Student: The target is a thioredoxin-like fold domain-containing protein from a candidate division WOR-3 bacterium: MISFFVFGKEGCPICKKVYHKIEYFKNSYLPESEITYYDMETVDGLAEGAYRDISEVPTVVLEKDGKELARWIKVPPTYKKLREILGI

The starting nanobody is: QVQLQESGGGLVQPGGSLRLSCAASGSISRFDLMGWYRQDPGKGRELVALISRGGITIYAGSVKGRFTISRDNAKNTVYLEMSSLKPEDTAVYYCNAEPLRASSPDEQFWGQGTQVTVSS

Co-folded model of the target and the binder:
Amino acid sequence: MISFFVFGKEGCPICKKVYHKIEYFKNSYLPESEITYYDMETVDGLAEGAYRDISEVPTVVLEKDGKELARWIKVPPTYKKLREILGI
Amino acid sequence: QVQLQESGGGLVQPGGSLRLSCAASGSISRFDLMGWYRQDPGKGRELVALISRGGITIYAGSVKGRFTISRDNAKNTVYLEMSSLKPEDTAVYYCNAEPLRASSPDEQFWGQGTQVTVSS
Repeated sequence: MISFFVFGKEGCPICKKVYHKIEYFKNSYLPESEITYYDMETVDGLAEGAYRDISEVPTVVLEKDGKELARWIKVPPTYKKLREILGI
Repeated sequence: QVQLQESGGGLVQPGGSLRLSCAASGSISRFDLMGWYRQDPGKGRELVALISRGGITIYAGSVKGRFTISRDNAKNTVYLEMSSLKPEDTAVYYCNAEPLRASSPDEQFWGQGTQVTVSS
């Protein structure tokens, strides 16, 4: 199971753009994967961020079978990079 | 400035083994994915193997079962154990590192490469 987590917050102008960039990739290449946006100004988002040691936004986390494969802090990955590491 | 230095390449017969090493000039804790790419003359670089900072590995299909990547954070070194080598594995092998906090899209650091030649 491939999962994307995008961490953001209300005061982050590019955080939703990063989310939508990754969402478009998921829908285009990995429709069976999951994507979740965590707003770190919410109780749940803060808890998830703390669990994964997230301190800056936006941050993209890629997990495979519940284990973190990679993360990108501030600058999201390109589609080419994602396809390369996922073998697609 | 981070430098990556490969070693362990050379000439080997088909079926043989080699161990490549990639030593970083500083702590590799600043990197997430590290690994190996290879390139034939006149072709683009292709992914061989990657290892995450947590030890999760990714292999190209052509090397699965024959190559093993490992990462020693204490020694700031990444290894590629190559076995059952074939003439098709002949290439320049490049160490690669991706920073946790990139300053530009797909920012990466490369070594200068080490030649692996599999020939009778």

Tutor: Every structure and binding outcome here is computed rather than measured.

Student: Numbering sequentially along each chain, does valine in place of the binder's Glu98 compromise recognition of the target?

Tutor: Yes, predicted recognition is badly compromised. Glu98, in CDR3, hydrogen-bonds to the target's Trp72. Valine's side chain cannot do that, which may be why no reliable binding arrangement emerges. The starting design remains our reference, the best so far, on which each round builds.

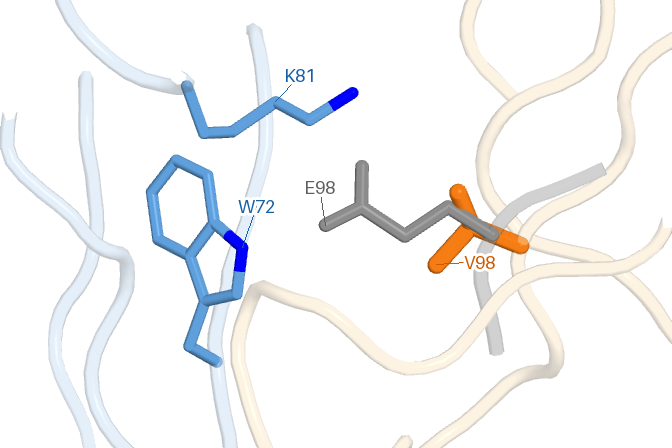
Valine in place of Glu98, overlaid on the earlier pose near target Trp72 and Lys81, with the old side chain gray, the new orange and target residues blue. The close-ups each come from a single predicted structure, whose polar contacts are dashed; only those that persist from model to model count as bonds in the text.

Student: Does leucine in place of Ser52 strengthen or weaken the complex?

Tutor: It weakens the modelled complex. Ser52, in CDR2, grazes the target's Glu68 and Leu69, whereas leucine lies against target His20 with the binder repositioned. The original site may lack room for it.

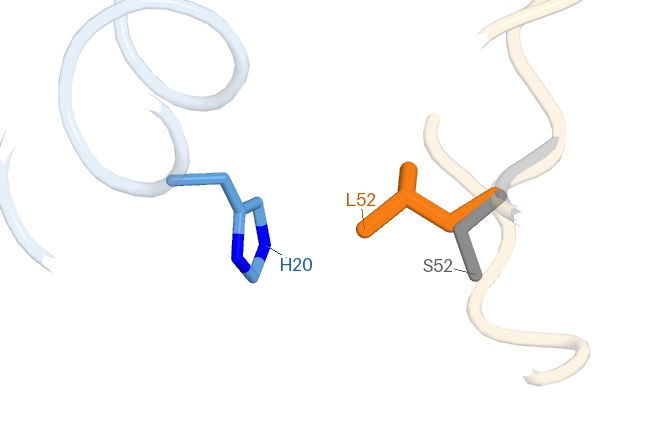
Leucine in place of Ser52 near target His20, with the old binder overlaid on the new pose.

Student: So if I put asparagine in place of Asp106, does binding go down?

Tutor: Yes, predicted binding drops. Asp106, in CDR3, rests against the target's Thr78 and hydrogen-bonds to it, while the variant cannot be placed with confidence. Asparagine is similar in size, so the lost negative charge may matter.

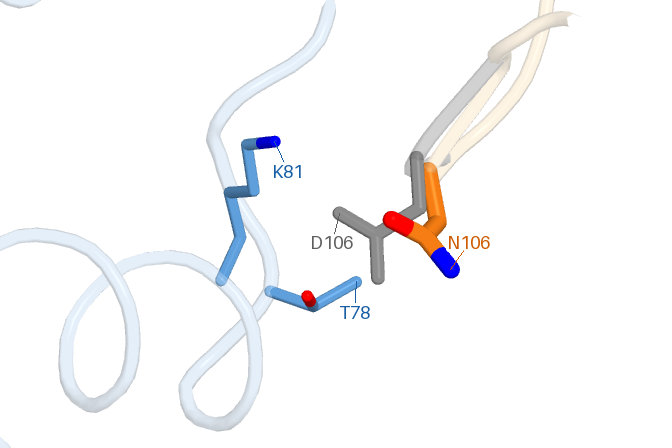
Asparagine in place of Asp106, with target Thr78 and Lys81.

Student: With asparagine in place of Asp32 and valine in place of Ile56, does the variant bind less or more avidly?

Tutor: More avidly, by prediction, and it becomes the reference. In CDR1, Asn32 keeps the contact with target Ala70 and the hydrogen bond to Arg71's backbone, while removing a negative charge near target Glu68. In CDR2, Val56 touches target Lys67 and Leu69 as isoleucine does. Reduced repulsion is plausible, but this round cannot separate the changes.

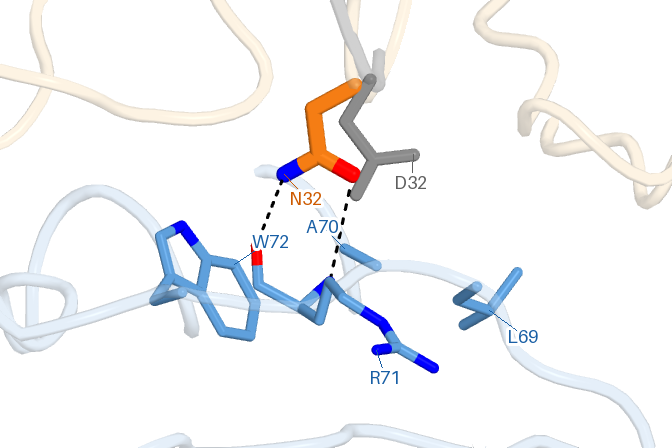
Asparagine in place of Asp32, with target Leu69, Ala70, Arg71 and Trp72.

Student: Is phenylalanine in place of Leu33 bad news for binding?

Tutor: Yes, predicted binding suffers. Leu33, in CDR1, nestles against the target's Ala70 and Ile85. Phenylalanine meets target Lys17 in a different arrangement, suggesting that the ring fits that hydrophobic patch poorly.

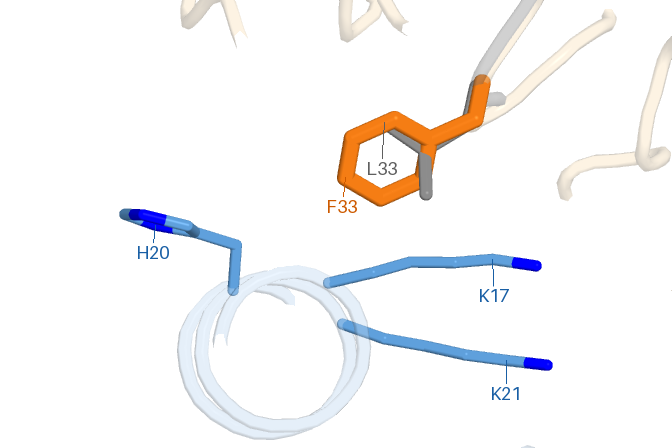
Phenylalanine in place of Leu33 near target Lys17, His20 and Lys21, with the old binder overlaid on the new pose.

Student: If arginine in place of Ser103 were the only difference from the reference, would binding remain the same?

Tutor: No, it is predicted to increase, and the change is kept. Ser103, in CDR3, brushes target Val75, while arginine finds no lasting partner. The binder's Glu98 regains its hydrogen bond to target Trp72, so the effect may be indirect, but arginine's own contacts don't explain it.

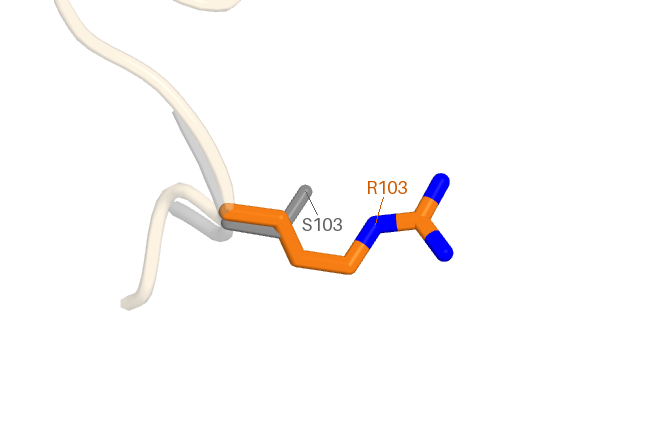
Arginine in place of Ser103, with no target residue near enough to draw.

Student: Does isoleucine back in place of Val56 compromise recognition?

Tutor: Yes, predicted recognition is compromised, so valine stays. Both touch target Lys67 and Leu69, but with isoleucine the binder's Leu50 loses target Ile85, and its Asp106 loses target Thr78's backbone and Lys81. The extra carbon may subtly shift how the binder sits.

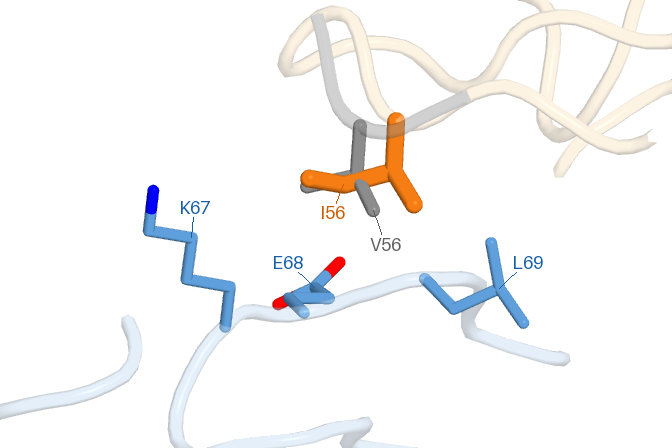
Isoleucine in place of Val56, with target Lys67, Glu68 and Leu69.

Student: Do aspartate in place of Ser52, glutamate in place of Leu100 and lysine in place of Arg101 strengthen or weaken the complex?

Tutor: They weaken the modelled complex. In the reference, Ser52 hydrogen-bonds to target Glu68's backbone, Leu100 leans on target Arg71, and Arg101 forms a salt bridge with target Glu56 while touching Ile73. The variant docks differently, with Asp52 against target Pro13 and Ile14 and neither new CDR3 residue holding a contact. No single change can be blamed.

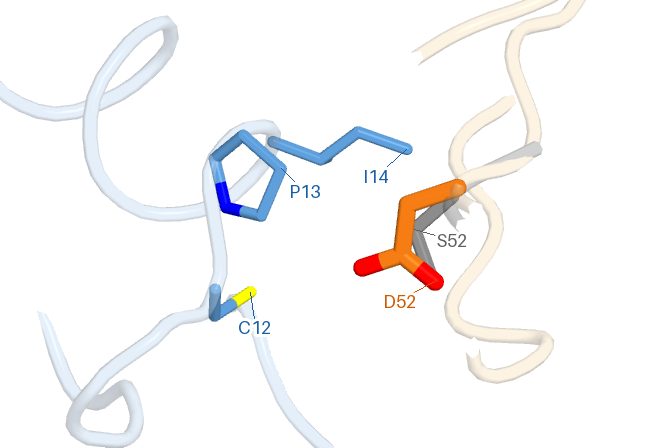
Aspartate in place of Ser52 near target Cys12, Pro13 and Ile14, with the old binder overlaid on the new pose.

Student: If I introduce glutamate in place of Arg53 and lysine in place of Val56, does binding go down?

Tutor: Yes, predicted binding drops sharply, with no dependable docking. Arg53, in CDR2, pairs with target Glu68, though it also lies near the positive Arg71. Glutamate could repel Glu68, and Lys56 could repel target Lys67, where valine packs. Either or both may be responsible.

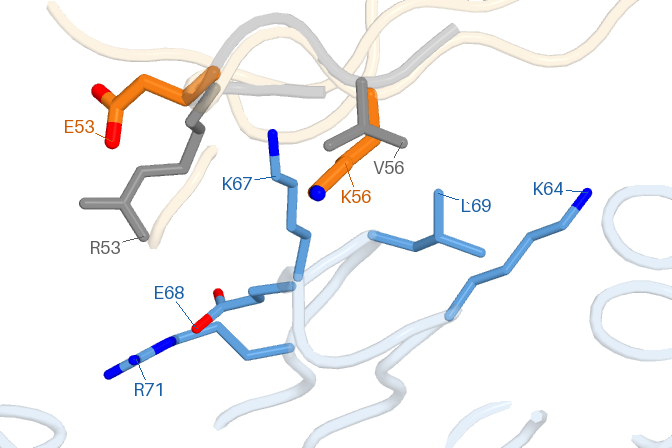
Glutamate in place of Arg53 and lysine in place of Val56, overlaid on the earlier pose near target Lys67, Glu68, Leu69 and Arg71.

Student: With alanine in place of Val56, isoleucine in place of Leu100 and tyrosine in place of Ala102, is binding less or more avid?

Tutor: Far less avid, by prediction. Alanine offers less surface to target Lys67 and Leu69, isoleucine branches differently beside target Arg71, and tyrosine adds bulk where Ala102 skims target Val75. Without a trustworthy structure for the variant, the cause stays open.

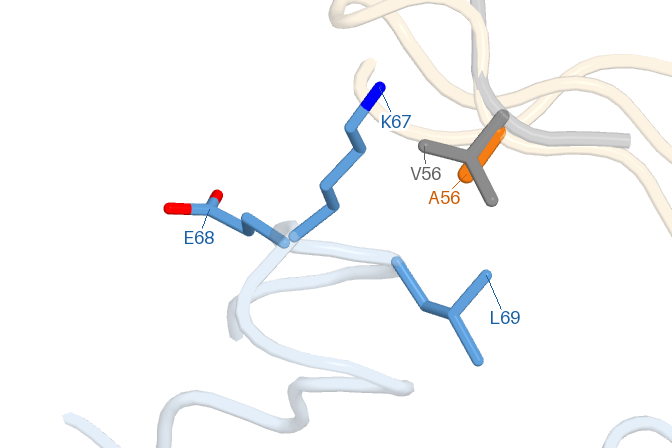
Alanine in place of Val56, overlaid on the earlier pose near target Lys67, Glu68 and Leu69.

Student: Are asparagine in place of Ser52, threonine in place of Arg53 and glutamate in place of Gln108 bad news?

Tutor: No, good news: predicted binding rises, and this becomes the reference. Asn52 hydrogen-bonds to the backbones of target Glu68 and Leu69, where serine bonds only to Glu68's. Thr53 gives up the salt bridge to Glu68 but removes a positive charge near target Arg71. In CDR3, Glu108 turns a glancing contact with target Lys81 into a salt bridge, and the framework's Tyr37 also bonds to that lysine. These gains apparently outweigh packing lost by the binder's Asn32, Leu50 and Leu100.

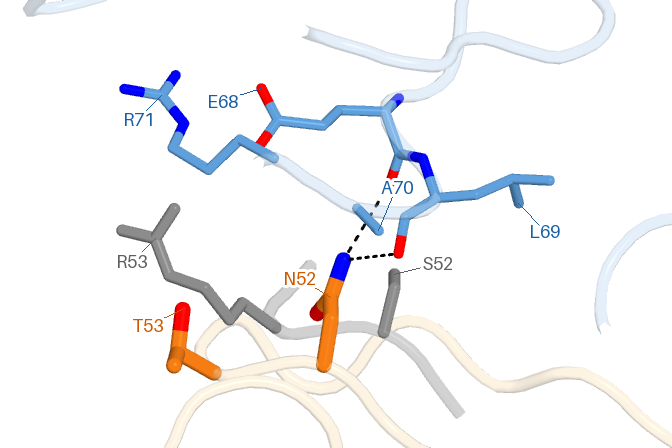
Asparagine in place of Ser52 and threonine in place of Arg53, with target Glu68, Leu69, Ala70 and Arg71.

Student: If arginine in place of Thr53, phenylalanine in place of Gly54 and lysine in place of Ser104 were the only differences, would binding remain the same?

Tutor: No, it is predicted to decrease greatly. Arg53 recovers its salt bridge with target Glu68 but again approaches Arg71. Phe54 only grazes Glu68, and Lys104, like serine, hardly reaches target Val75. Although the binder's Asp106 gains bonds to target Thr78, its Tyr37, Glu98 and Arg101 lose target Lys81, Trp72 and Ile73 respectively, which may cost more.

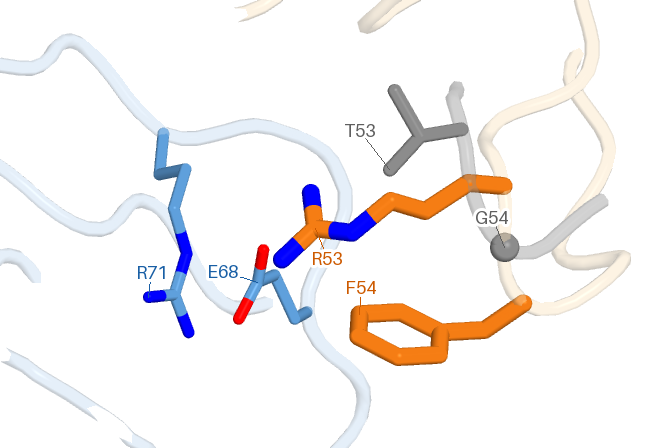
Arginine in place of Thr53 and phenylalanine in place of Gly54, with target Glu68 and Arg71.

Student: Do serine in place of Asn52 and phenylalanine in place of Gly54 compromise recognition?

Tutor: Yes, severely in the prediction. Serine drops the hydrogen bond to target Leu69's backbone, and the binder's Tyr37 lets go of target Lys81. Phe54 settles against target Glu68 and packing grows elsewhere, seemingly without compensating.

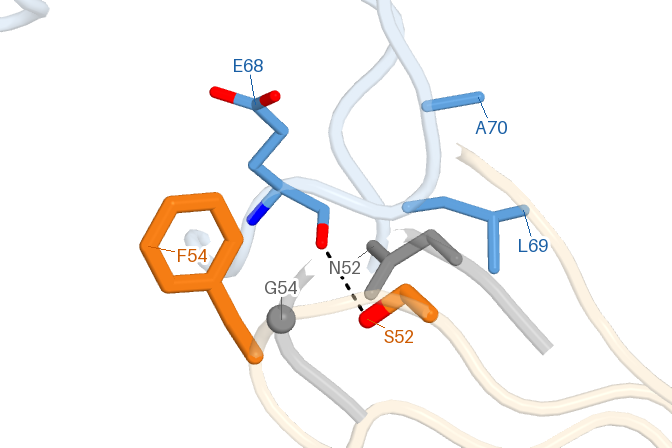
Serine in place of Asn52 and phenylalanine in place of Gly54, with target Glu68, Leu69 and Ala70.

Student: Do just arginine in place of Thr53 and phenylalanine in place of Gly54 strengthen or weaken the complex?

Tutor: They weaken the modelled complex. Neither original residue holds a target contact. Arg53 now sits near target Arg71 without an offsetting salt bridge, and Phe54 scarcely meets Glu68. Again the binder's Asp106 gains target Thr78 while its Tyr37 loses Lys81.

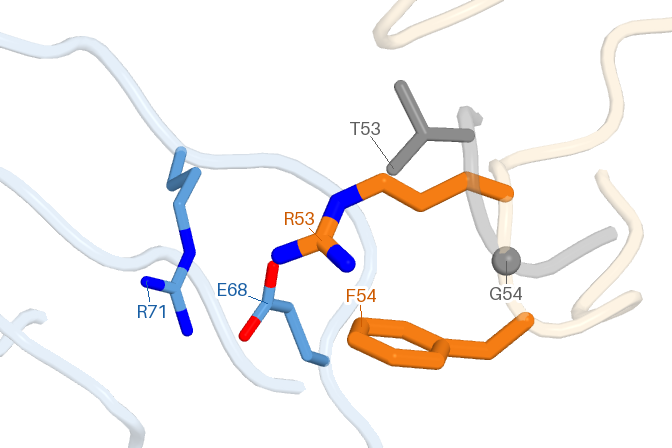
Arginine in place of Thr53 and phenylalanine in place of Gly54, beside target Glu68 and Arg71.

Student: So if I introduce only serine in place of Asn52, does binding go down?

Tutor: Yes, predicted binding drops steeply. Serine still touches target Leu69, but the backbone hydrogen bonds from this position vanish, as does the bond from binder Tyr37 to target Lys81, despite contacts gained elsewhere. This isolates Asn52 as important, probably because its longer amide reaches the strand and can both donate and accept hydrogen bonds.

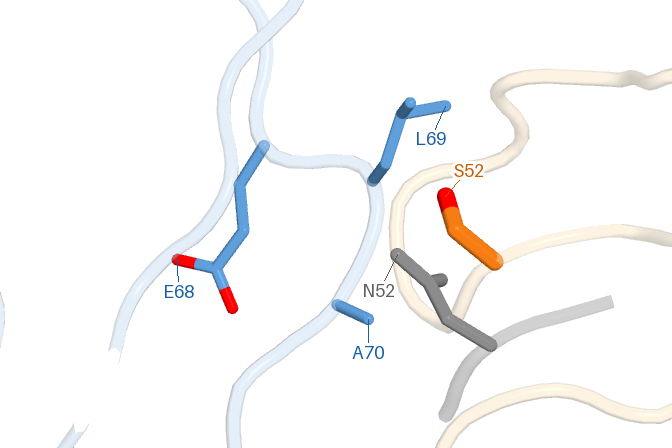
Serine in place of Asn52, with target Glu68, Leu69 and Ala70.

Student: With serine in place of Asn52, phenylalanine in place of Gly54 and lysine in place of Ser104, is binding less or more avid?

Tutor: Less avid than the reference, by prediction. Phe54 rests on target Glu68 and Lys104 skims Val75, but the hydrogen bonds to target Leu69's backbone and from binder Tyr37 to Lys81 are missing.

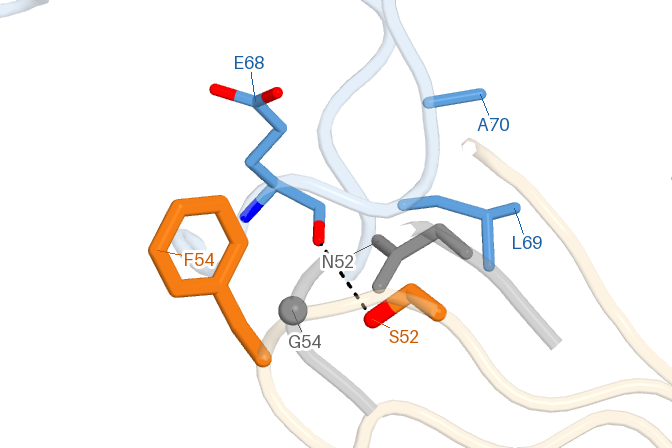
Serine in place of Asn52 and phenylalanine in place of Gly54, beside target Glu68, Leu69 and Ala70.

Student: Are serine in place of Asn52 and lysine in place of Ser104 bad news on their own?

Tutor: Yes, predicted binding suffers, with those same hydrogen bonds lost. Lys104 seems to soften the loss alongside Ser52 yet deepen it alongside Arg53 and Phe54. Its faint contact with target Val75 explains neither effect.

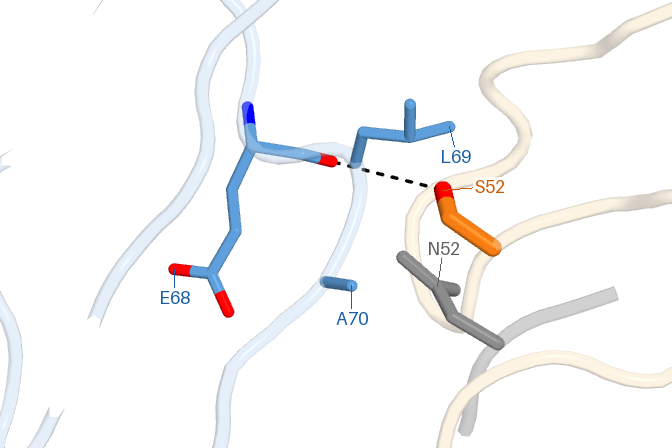
Serine in place of Asn52, beside target Glu68, Leu69 and Ala70.

Student: With histidine in place of Val56 and phenylalanine in place of both Arg101 and Ser104, would binding remain the same?

Tutor: No, it is predicted to decrease greatly. His56 still touches target Lys67, and Phe104 only brushes Val75. Phe101 keeps the contact with target Ile73 but cannot form the salt bridge to Glu56, and binder Tyr37 loses target Lys81. Those losses may outweigh new contacts from binder Leu100 and Asp106, though no change is isolated.

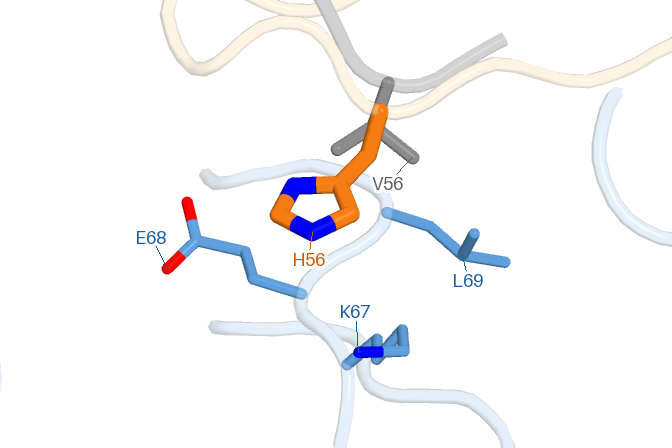
Histidine in place of Val56, with target Lys67, Glu68 and Leu69.

Student: Which design is best overall?

Tutor: The one carrying Asn32, Asn52, Thr53, Val56, Arg103 and Glu108. Its interface is confidently modelled, and it is predicted to bind far better than the start: QVQLQESGGGLVQPGGSLRLSCAASGSISRFNLMGWYRQDPGKGRELVALINTGGVTIYAGSVKGRFTISRDNAKNTVYLEMSSLKPEDTAVYYCNAEPLRARSPDEEFWGQGTQVTVSS

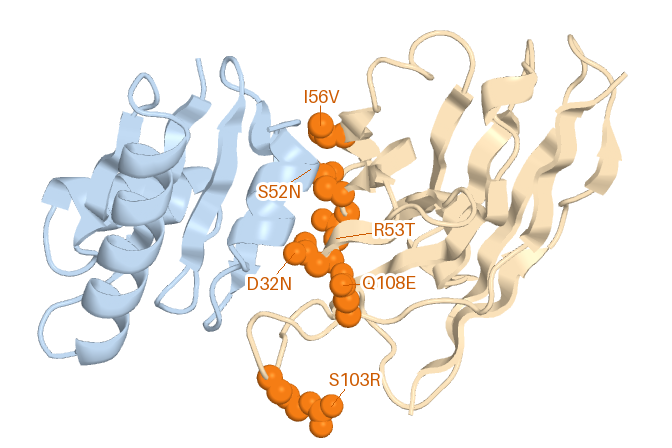
The whole final complex, with the target pale blue, the binder pale orange and side chains that differ from the start as orange spheres.

Student: What does this target want from a binder?

Tutor: The predictions favor neutral hydrogen-bonding residues along the target's strand, with Asn52 at the backbone of Glu68 and Leu69, and Asn32 at that of Arg71. They favor modest hydrophobic side chains around these: binder Leu33 on target Ala70 and Ile85, Val56 on Lys67, Ile58 on Leu69 and Pro105 on Val75. Polar partners complete the interface, pairing binder Glu98 with target Trp72, Arg101 with Glu56, Glu108 with Lys81, and Tyr37 with Lys81 and Glu84. Binder Arg103 is favored too, for no clear structural reason.

In the binder, the predictions disfavor leucine at 52 or a return to serine there, phenylalanine at 33, isoleucine at 56, and removing the acids at 98 and 106. Like charges facing target Lys67, Glu68 or Arg71 also look worth avoiding, though that evidence comes only from combined changes.